# Nanobody substitutions against Armadillo repeat-containing protein 8

The nanobody covers a mostly helical, largely hydrophobic surface toward the C-terminal end of the target sequence, which comes from a rosid Armadillo repeat-containing protein 8. Every structure and outcome described here is computed, and none rests on a binding measurement.

Target sequence: MPTSASTHRPEDLLTRLRSANADADAKLKALREVKNQIIGNRTKKLSYIKLGAVPAVVSVLAATADDCSSVLVQSAAALGSFACGFEAGVQAVLRAGAFPHLLRLLSNSNGKVVSQLI

Starting nanobody: QVKLQESGGGLVQPGGSLRLSCASSVPISSFQFIGWYRQAPGKQRELVAGILRGFGSYYADSVKGRFTISRDDAKNTVFLQMNSLTTEDTAVYYCNALRIIRGRLYSYWGQGTQVTVSS

Predicted structure:
Amino acid sequence: MPTSASTHRPEDLLTRLRSANADADAKLKALREVKNQIIGNRTKKLSYIKLGAVPAVVSVLAATADDCSSVLVQSAAALGSFACGFEAGVQAVLRAGAFPHLLRLLSNSNGKVVSQLI
Amino acid sequence: QVKLQESGGGLVQPGGSLRLSCASSVPISSFQFIGWYRQAPGKQRELVAGILRGFGSYYADSVKGRFTISRDDAKNTVFLQMNSLTTEDTAVYYCNALRIIRGRLYSYWGQGTQVTVSS
Repeated sequence: MPTSASTHRPEDLLTRLRSANADADAKLKALREVKNQIIGNRTKKLSYIKLGAVPAVVSVLAATADDCSSVLVQSAAALGSFACGFEAGVQAVLRAGAFPHLLRLLSNSNGKVVSQLI
Repeated sequence: QVKLQESGGGLVQPGGSLRLSCASSVPISSFQFIGWYRQAPGKQRELVAGILRGFGSYYADSVKGRFTISRDDAKNTVFLQMNSLTTEDTAVYYCNALRIIRGRLYSYWGQGTQVTVSS
């Protein structure tokens, strides 16, 4: 499927995640694309970390209502992908303040799905 | 059934140290989360430090640099080393663990151990 270069550019994806006005669908698509680019790719994980992607995902996680499960689950999945087998990713996720938000998701109706992703 | 038993609390002067222990009846590796909460009189229970599977150790801002969480997997025990204690650290400290079994979340709490920092 052809997409514009701006749609897949890391900076553009992060702009969407950082936007207070982006709707849930736009955030969901951006989260999925970030996750798809970093899976199995340490170079991309480092590039995204340097761009501030991890704090941006944590902010989405922190700001999203508990009943918006799709965005919450994909935020957790992206953070898990940053951390998977990658110590620098683990440290980035912790430094961004993700821990209380991940613990909250584990403890609510999202817990079953989130436990499998992280 | 999972049991968590805290120990190591007590009375200490400001600037002193204590080490809390949380002994578990199951391996620490079986938990998604294990950590320490505290509750001072008239205040809400707050997360102090914890270990989340896949993400390592977390510390509340009020204790960073002074408290260290650690684990001894052979002894099924988690520790909280508390240094440079102040009266603001006075609370009952609780060990808490979360475990997922067949997609269900189980939460386990110890009885609590009193820490009192007083001159």

Residues are numbered sequentially along each chain, without an antibody numbering scheme. Each candidate is made from the working design, the best one so far, and compared with it.

## 1. L52R

Binder Leu52, in CDR2, rests against target Phe99 and Leu102. If the binder is given L52R, it will likely bind the target far worse. The variant has no reliable placement, plausibly because arginine brings a charge into a nonpolar contact. Leu52 stays.

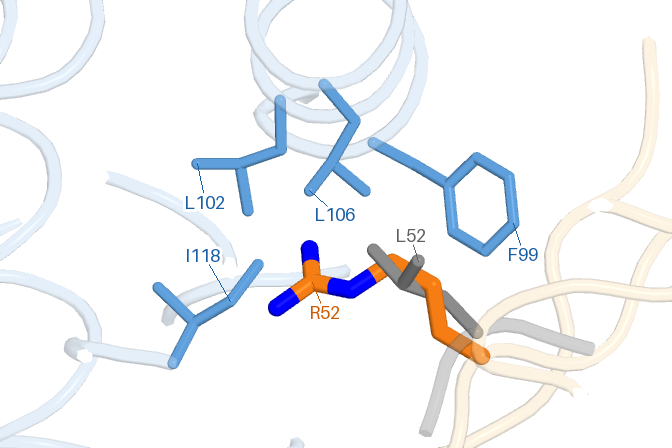
L52R laid onto the earlier pose, with the old side chain gray, the new one orange, and target Phe99, Leu102, Leu106 and Ile118 blue. Only one of the repeated predictions is pictured each time, with dashes for its possible hydrogen bonds; the discussion ignores those that don't recur across predictions.

## 2. L98I and L105T

In the binder's CDR3, Leu98 grazes target Leu103 and Ser107, while Leu105 lies against target Ser107. The L98I/L105T variant is predicted to bind better and becomes the working design.

Binder Ile98 now meets target Leu106, and binder Thr105 skims target Leu106, Ser109, Asn110 and Gly111. Binder Gln32 and Leu47 gain contacts with target Leu106 and Leu103, respectively. Isoleucine may fit the hydrophobic surface more closely, and threonine may suit its polar edge, but this candidate cannot separate their effects.

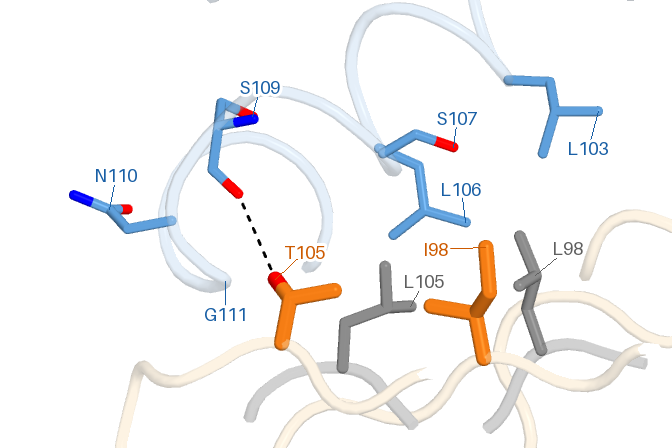
L98I and L105T with target Leu103, Leu106, Ser107, Ser109, Asn110 and Gly111.

## 3. L52R

With the new CDR3 in place, binder Leu52 still touches target Phe99 and Leu102. The L52R substitution is predicted to compromise affinity severely. Again no dependable pose emerges, suggesting that the CDR3 changes do not help the site accommodate arginine. Leucine is kept.

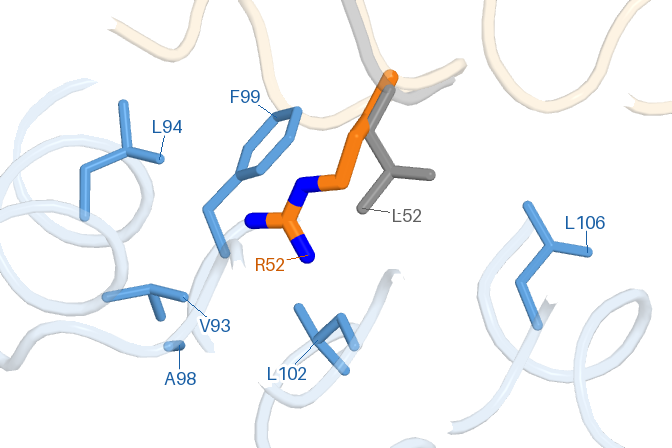
L52R laid onto the earlier pose, near target Val93, Leu94, Phe99 and Leu102.

## 4. Y58Q

Binder Tyr58, in CDR2, lies against target Phe99 and Pro100. Given Y58Q, the binder is expected to bind about as well as before. Glutamine keeps the Phe99 contact and loses Pro100, while binder Thr105 settles against target Ser109. An aromatic ring therefore seems dispensable here, but the working design keeps tyrosine.

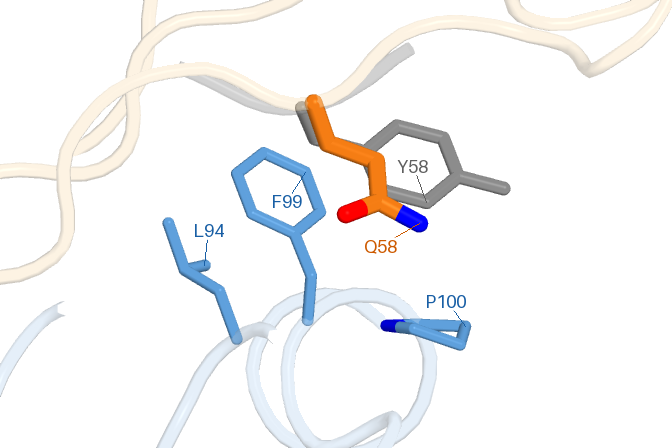
Y58Q with target Leu94, Phe99 and Pro100.

## 5. T105L

This substitution restores the original CDR3 leucine where binder Thr105 lightly brushes target Leu106, Ser109, Asn110 and Gly111. The T105L variant binds worse, according to the prediction. Leucine returns to its contact with target Ser107.

Because binder Ile98 is unchanged, the comparison isolates a benefit from threonine, whose small polar side chain probably suits this polar stretch. Thr105 stays, and the separate value of Ile98 remains unknown.

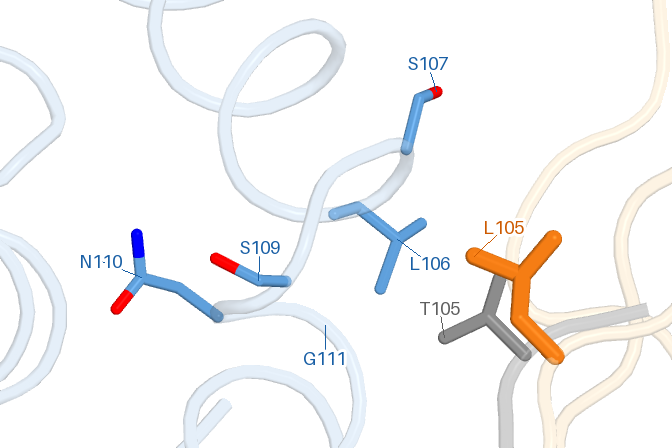
T105L with target Leu106, Ser107, Ser109, Asn110 and Gly111.

## 6. F33L

Binder Phe33, in CDR1, presses against target Phe99 and Leu103. The F33L substitution sharply reduces predicted affinity. Leucine touches both residues and adds target Leu106, while binder Phe55 loses target Gly80. These contacts do not readily explain so large a drop, though the flat ring may fill the space better. Phe33 is retained.

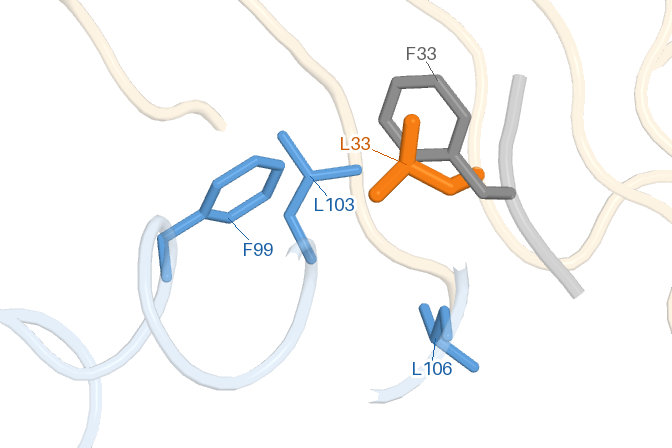
F33L with target Phe99, Leu103 and Leu106.

## 7. Q32S

Binder Gln32, in CDR1, contacts target Leu106. If the binder is given Q32S, its predicted binding hardly changes. Serine preserves that contact, so the length of glutamine appears unnecessary. The working design continues with Gln32.

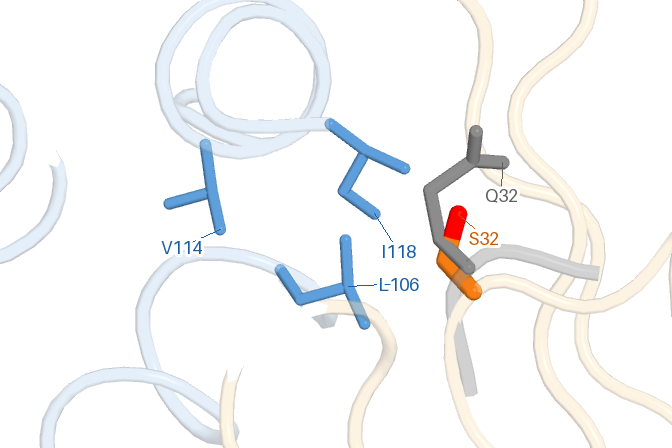
Q32S with target Leu106, Val114 and Ile118.

## 8. Y58L

Leucine replaces binder Tyr58, the CDR2 residue beside target Phe99 and Pro100. The Y58L variant is predicted to bind far worse.

Leucine keeps only Phe99. Binder Leu47 and Ile98 lose target Leu103 and Leu106, respectively, although binder Thr105 gains a hydrogen bond to the target Leu106 backbone. Glutamine also gives up Pro100 without a penalty, so that loss is an unlikely cause. Leucine's branched, wholly nonpolar tip may instead disturb packing elsewhere. Tyr58 stays.

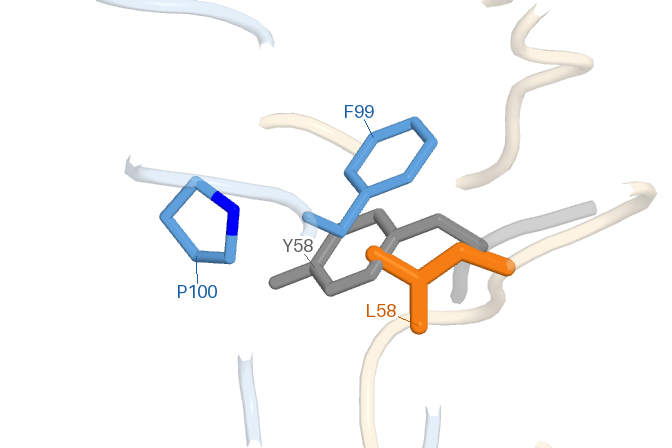
Y58L with target Phe99 and Pro100.

## 9. S57Y

Binder Ser57, in CDR2, makes only glancing contact with target Leu94 and Phe99. The S57Y substitution is expected to spare affinity. Even the much larger tyrosine only grazes Phe99, which suggests that this side chain lies outside the main interface. Serine is kept.

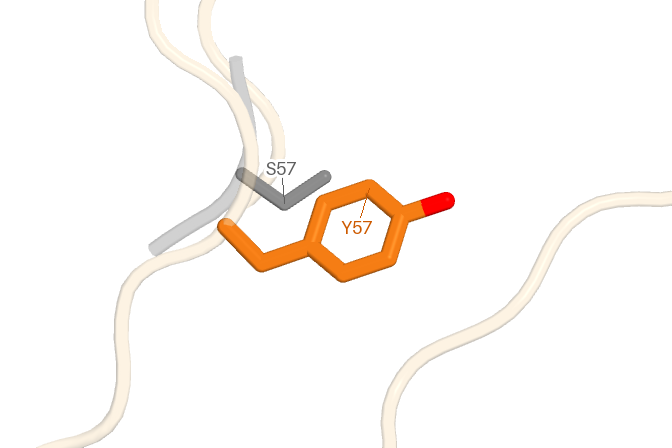
S57Y, with no target residue close enough to be drawn.

## 10. G54R

Binder Gly54, in CDR2, sits just within reach of target Ala83 and Val90. If the binder is given G54R, it is predicted to bind better, and this candidate becomes the working design.

Arginine hydrogen-bonds to the backbone of target Gly80, Gln116 and Ile118 and leans on Ile118. Binder Gln32 and Ile100 also gain contact with target Ile118, and binder Thr105 hydrogen-bonds to the target Leu106 backbone. The long side chain probably helps by carrying hydrogen-bond donors to carbonyls that glycine cannot reach.

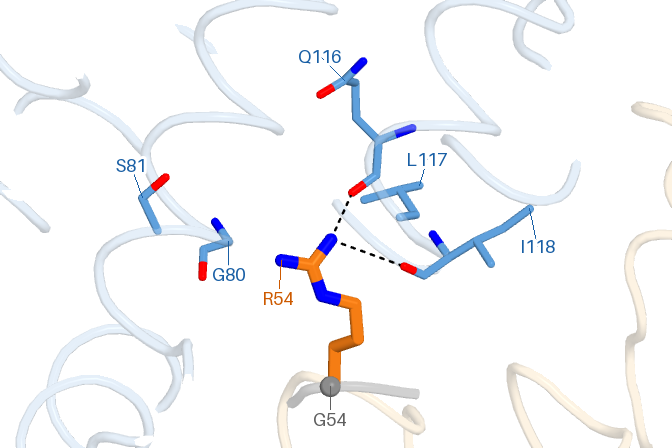
G54R with target Gly80, Ser81, Gln116, Leu117 and Ile118.

## 11. L52R

Binder Leu52, now close in sequence to Arg54, rests on target Phe99 and Leu102. The L52R variant is modelled to bind far worse.

The pose shifts, placing the new arginine against target Phe99 and Ile118. Binder Phe33 and Phe55 gain target Ile118, and binder Ile100 gains target Ser115, but Phe55 leaves target Gly80, Ala83 and Val93. Accommodating arginine seems to pull CDR2 out of its seat. Leu52 remains.

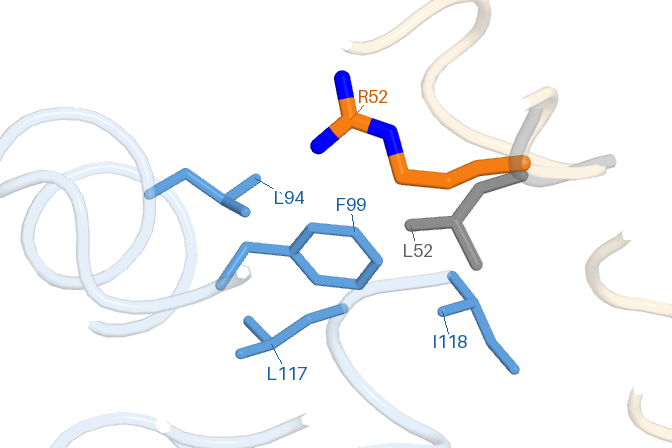
L52R with the old binder laid onto the new pose, near target Leu94, Phe99, Leu117 and Ile118.

## 12. G50L

Binder Gly50, in CDR2, only brushes target Phe99. The G50L substitution is predicted to compromise affinity heavily.

Leucine reaches target Leu103, binder Phe33 gains target Val114 and Ile118, and binder Arg54 hydrogen-bonds to the target Leu117 backbone. However, binder Leu47, Leu52 and Phe55 lose target Phe99, Leu102 and Gly80, respectively. The added bulk probably crowds the established contacts, so Gly50 stays.

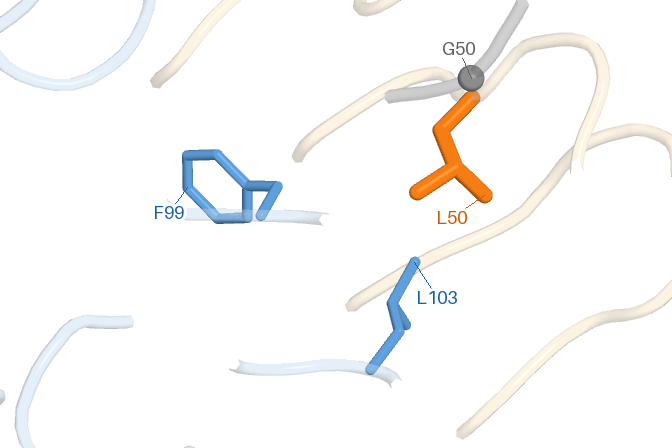
G50L with target Phe99 and Leu103.

## 13. G50F

Phenylalanine replaces binder Gly50 at its faint contact with target Phe99. Given G50F, the binder is expected to bind far worse. No trustworthy pose is found, consistent with there being little room for a large side chain. Glycine is retained.

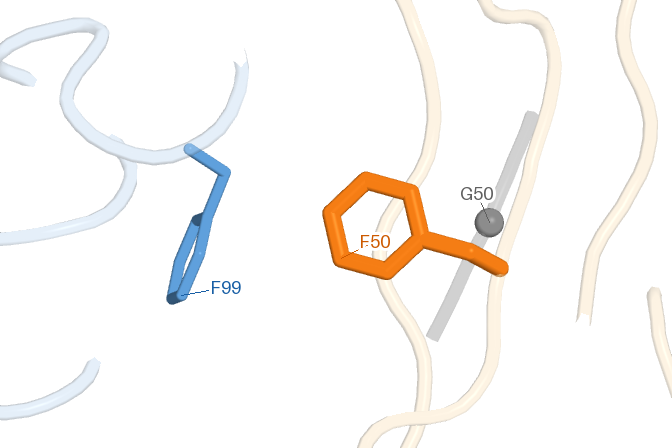
G50F with target Phe99.

## 14. F55Y

Binder Phe55, in CDR2, nestles among target Leu79, Gly80, Ala83, Val93 and Leu102. The F55Y variant is predicted to bind better and becomes the working design.

Tyrosine keeps Ala83, Val93 and Leu102 and hydrogen-bonds to the Gly80 backbone. The Leu79 contact disappears, and binder Leu52 loses target Leu102. The likely advantage is that the hydroxyl finds a polar partner while the ring preserves most of its hydrophobic packing.

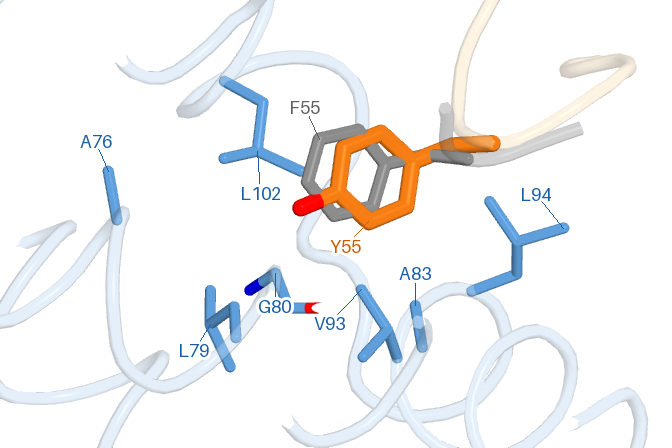
F55Y with target Leu79, Gly80, Ala83, Val93 and Leu102.

## 15. L52V

Binder Leu52 now rests on target Phe99 alone. The L52V substitution greatly lowers predicted affinity.

Valine still touches Phe99, but the pose moves. Binder Leu47 gains target Pro100, and binder Tyr55 gains target Val90 and Leu94 while losing its hydrogen bond to target Gly80. Binder Gln32 and Phe33 lose target Leu106 and Phe99, respectively. Valine is shorter and branches nearer the backbone, so this position appears to need leucine's shape as well as its nonpolar character. Leu52 stays.

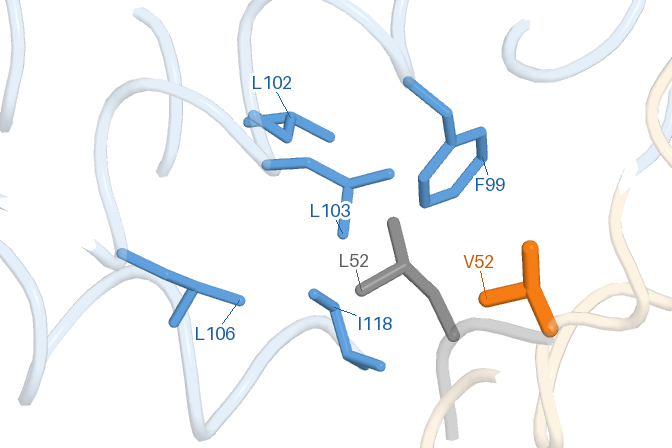
L52V with target Phe99, Leu102, Leu103, Leu106 and Ile118.

## 16. R54K

Binder Arg54 now hydrogen-bonds to the backbone of target Gln116 and Ile118 and lies against Ile118. If the binder is given R54K, it is expected to bind about equally well.

Lysine keeps the Gln116 bond and the Ile118 packing. Binder Leu52 regains target Leu102, binder Ile100 trades target Ile118 for Leu106, and binder Thr105 loses its bond to target Leu106. Either long, positively charged donor seems adequate. Arginine is carried forward.

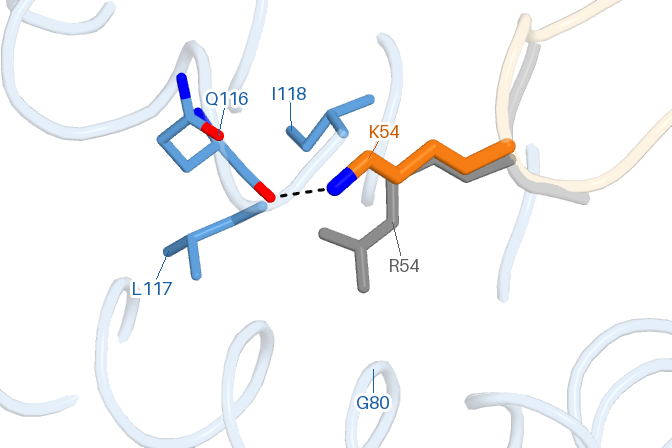
R54K with target Gly80, Gln116, Leu117 and Ile118.

## 17. G50A and I100D

Binder Gly50 skims target Phe99, while binder Ile100, in CDR3, contacts target Val114 and Ile118. The G50A/I100D variant is predicted to bind far worse and cannot be placed reliably. Alanine may crowd a tight spot, aspartate may put a charge against nonpolar residues, or both. Neither can be blamed alone, and neither is kept.

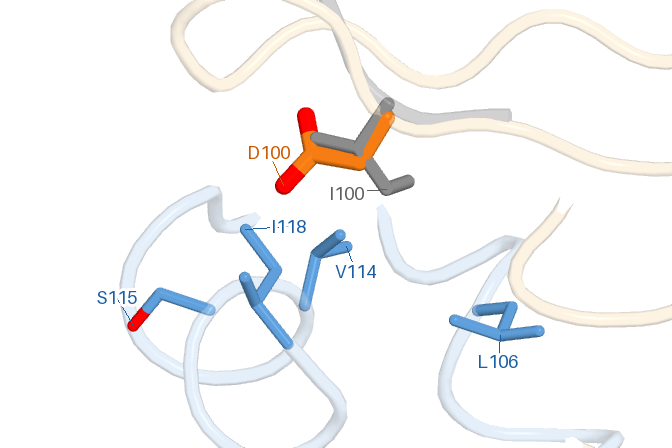
I100D laid onto the earlier pose, near target Leu106, Val114, Ser115 and Ile118.

## 18. F33Q and Y58F

Binder Phe33 touches target Phe99 and Leu103, and binder Tyr58 touches target Phe99 and Pro100. Together, F33Q and Y58F severely compromise predicted affinity, leaving no convincing pose. The F33L result makes loss of the Phe33 ring a plausible cause, but removing the Tyr58 hydroxyl may also matter. The working design is unchanged.

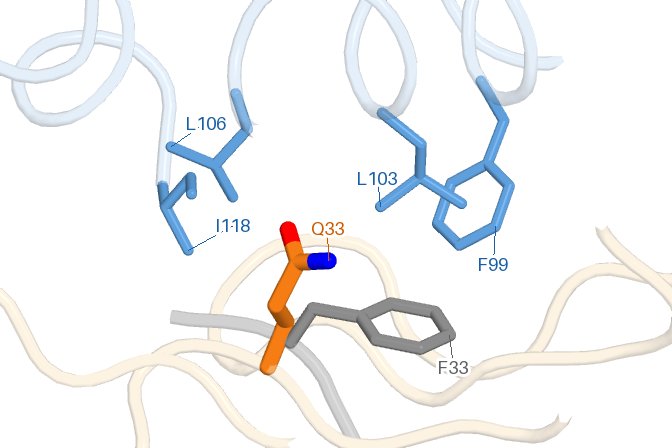
F33Q with target Phe99, Leu103, Leu106 and Ile118.

## The final design

The best design carries G54R, F55Y, L98I and L105T. It is predicted to bind far better than the starting nanobody, and its interface is modelled with confidence.

Final sequence: QVKLQESGGGLVQPGGSLRLSCASSVPISSFQFIGWYRQAPGKQRELVAGILRRYGSYYADSVKGRFTISRDDAKNTVFLQMNSLTTEDTAVYYCNAIRIIRGRTYSYWGQGTQVTVSS

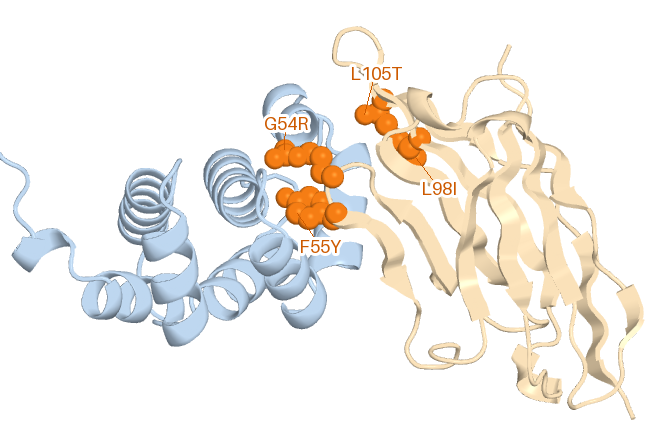
The whole final complex, with the target pale blue, the binder pale orange and the side chains that differ from the start as orange spheres.

## What this target wants from a binder

The predictions favor a closely fitted hydrophobic center, with binder Phe33, Leu47, Leu52 and Tyr58 gathered around target Phe99. Binder position 33 appears to need its ring and position 52 the shape of leucine, while position 58 accepts tyrosine or glutamine. Binder Ile98 and Ile100 extend the nonpolar contact to target Leu106, Val114 and Ile118.

Around that center, the predictions favor side chains that hydrogen-bond to the target backbone: arginine or lysine at binder position 54, tyrosine at 55 and threonine at 105. Binder positions 32 and 57 each tolerate the one substitution tried.

The binder changes they disfavor are bulk at position 50, arginine or valine at 52, and leucine at 33, 58 or 105. Even on this hydrophobic surface, a nonpolar side chain seems to help only when its shape fits.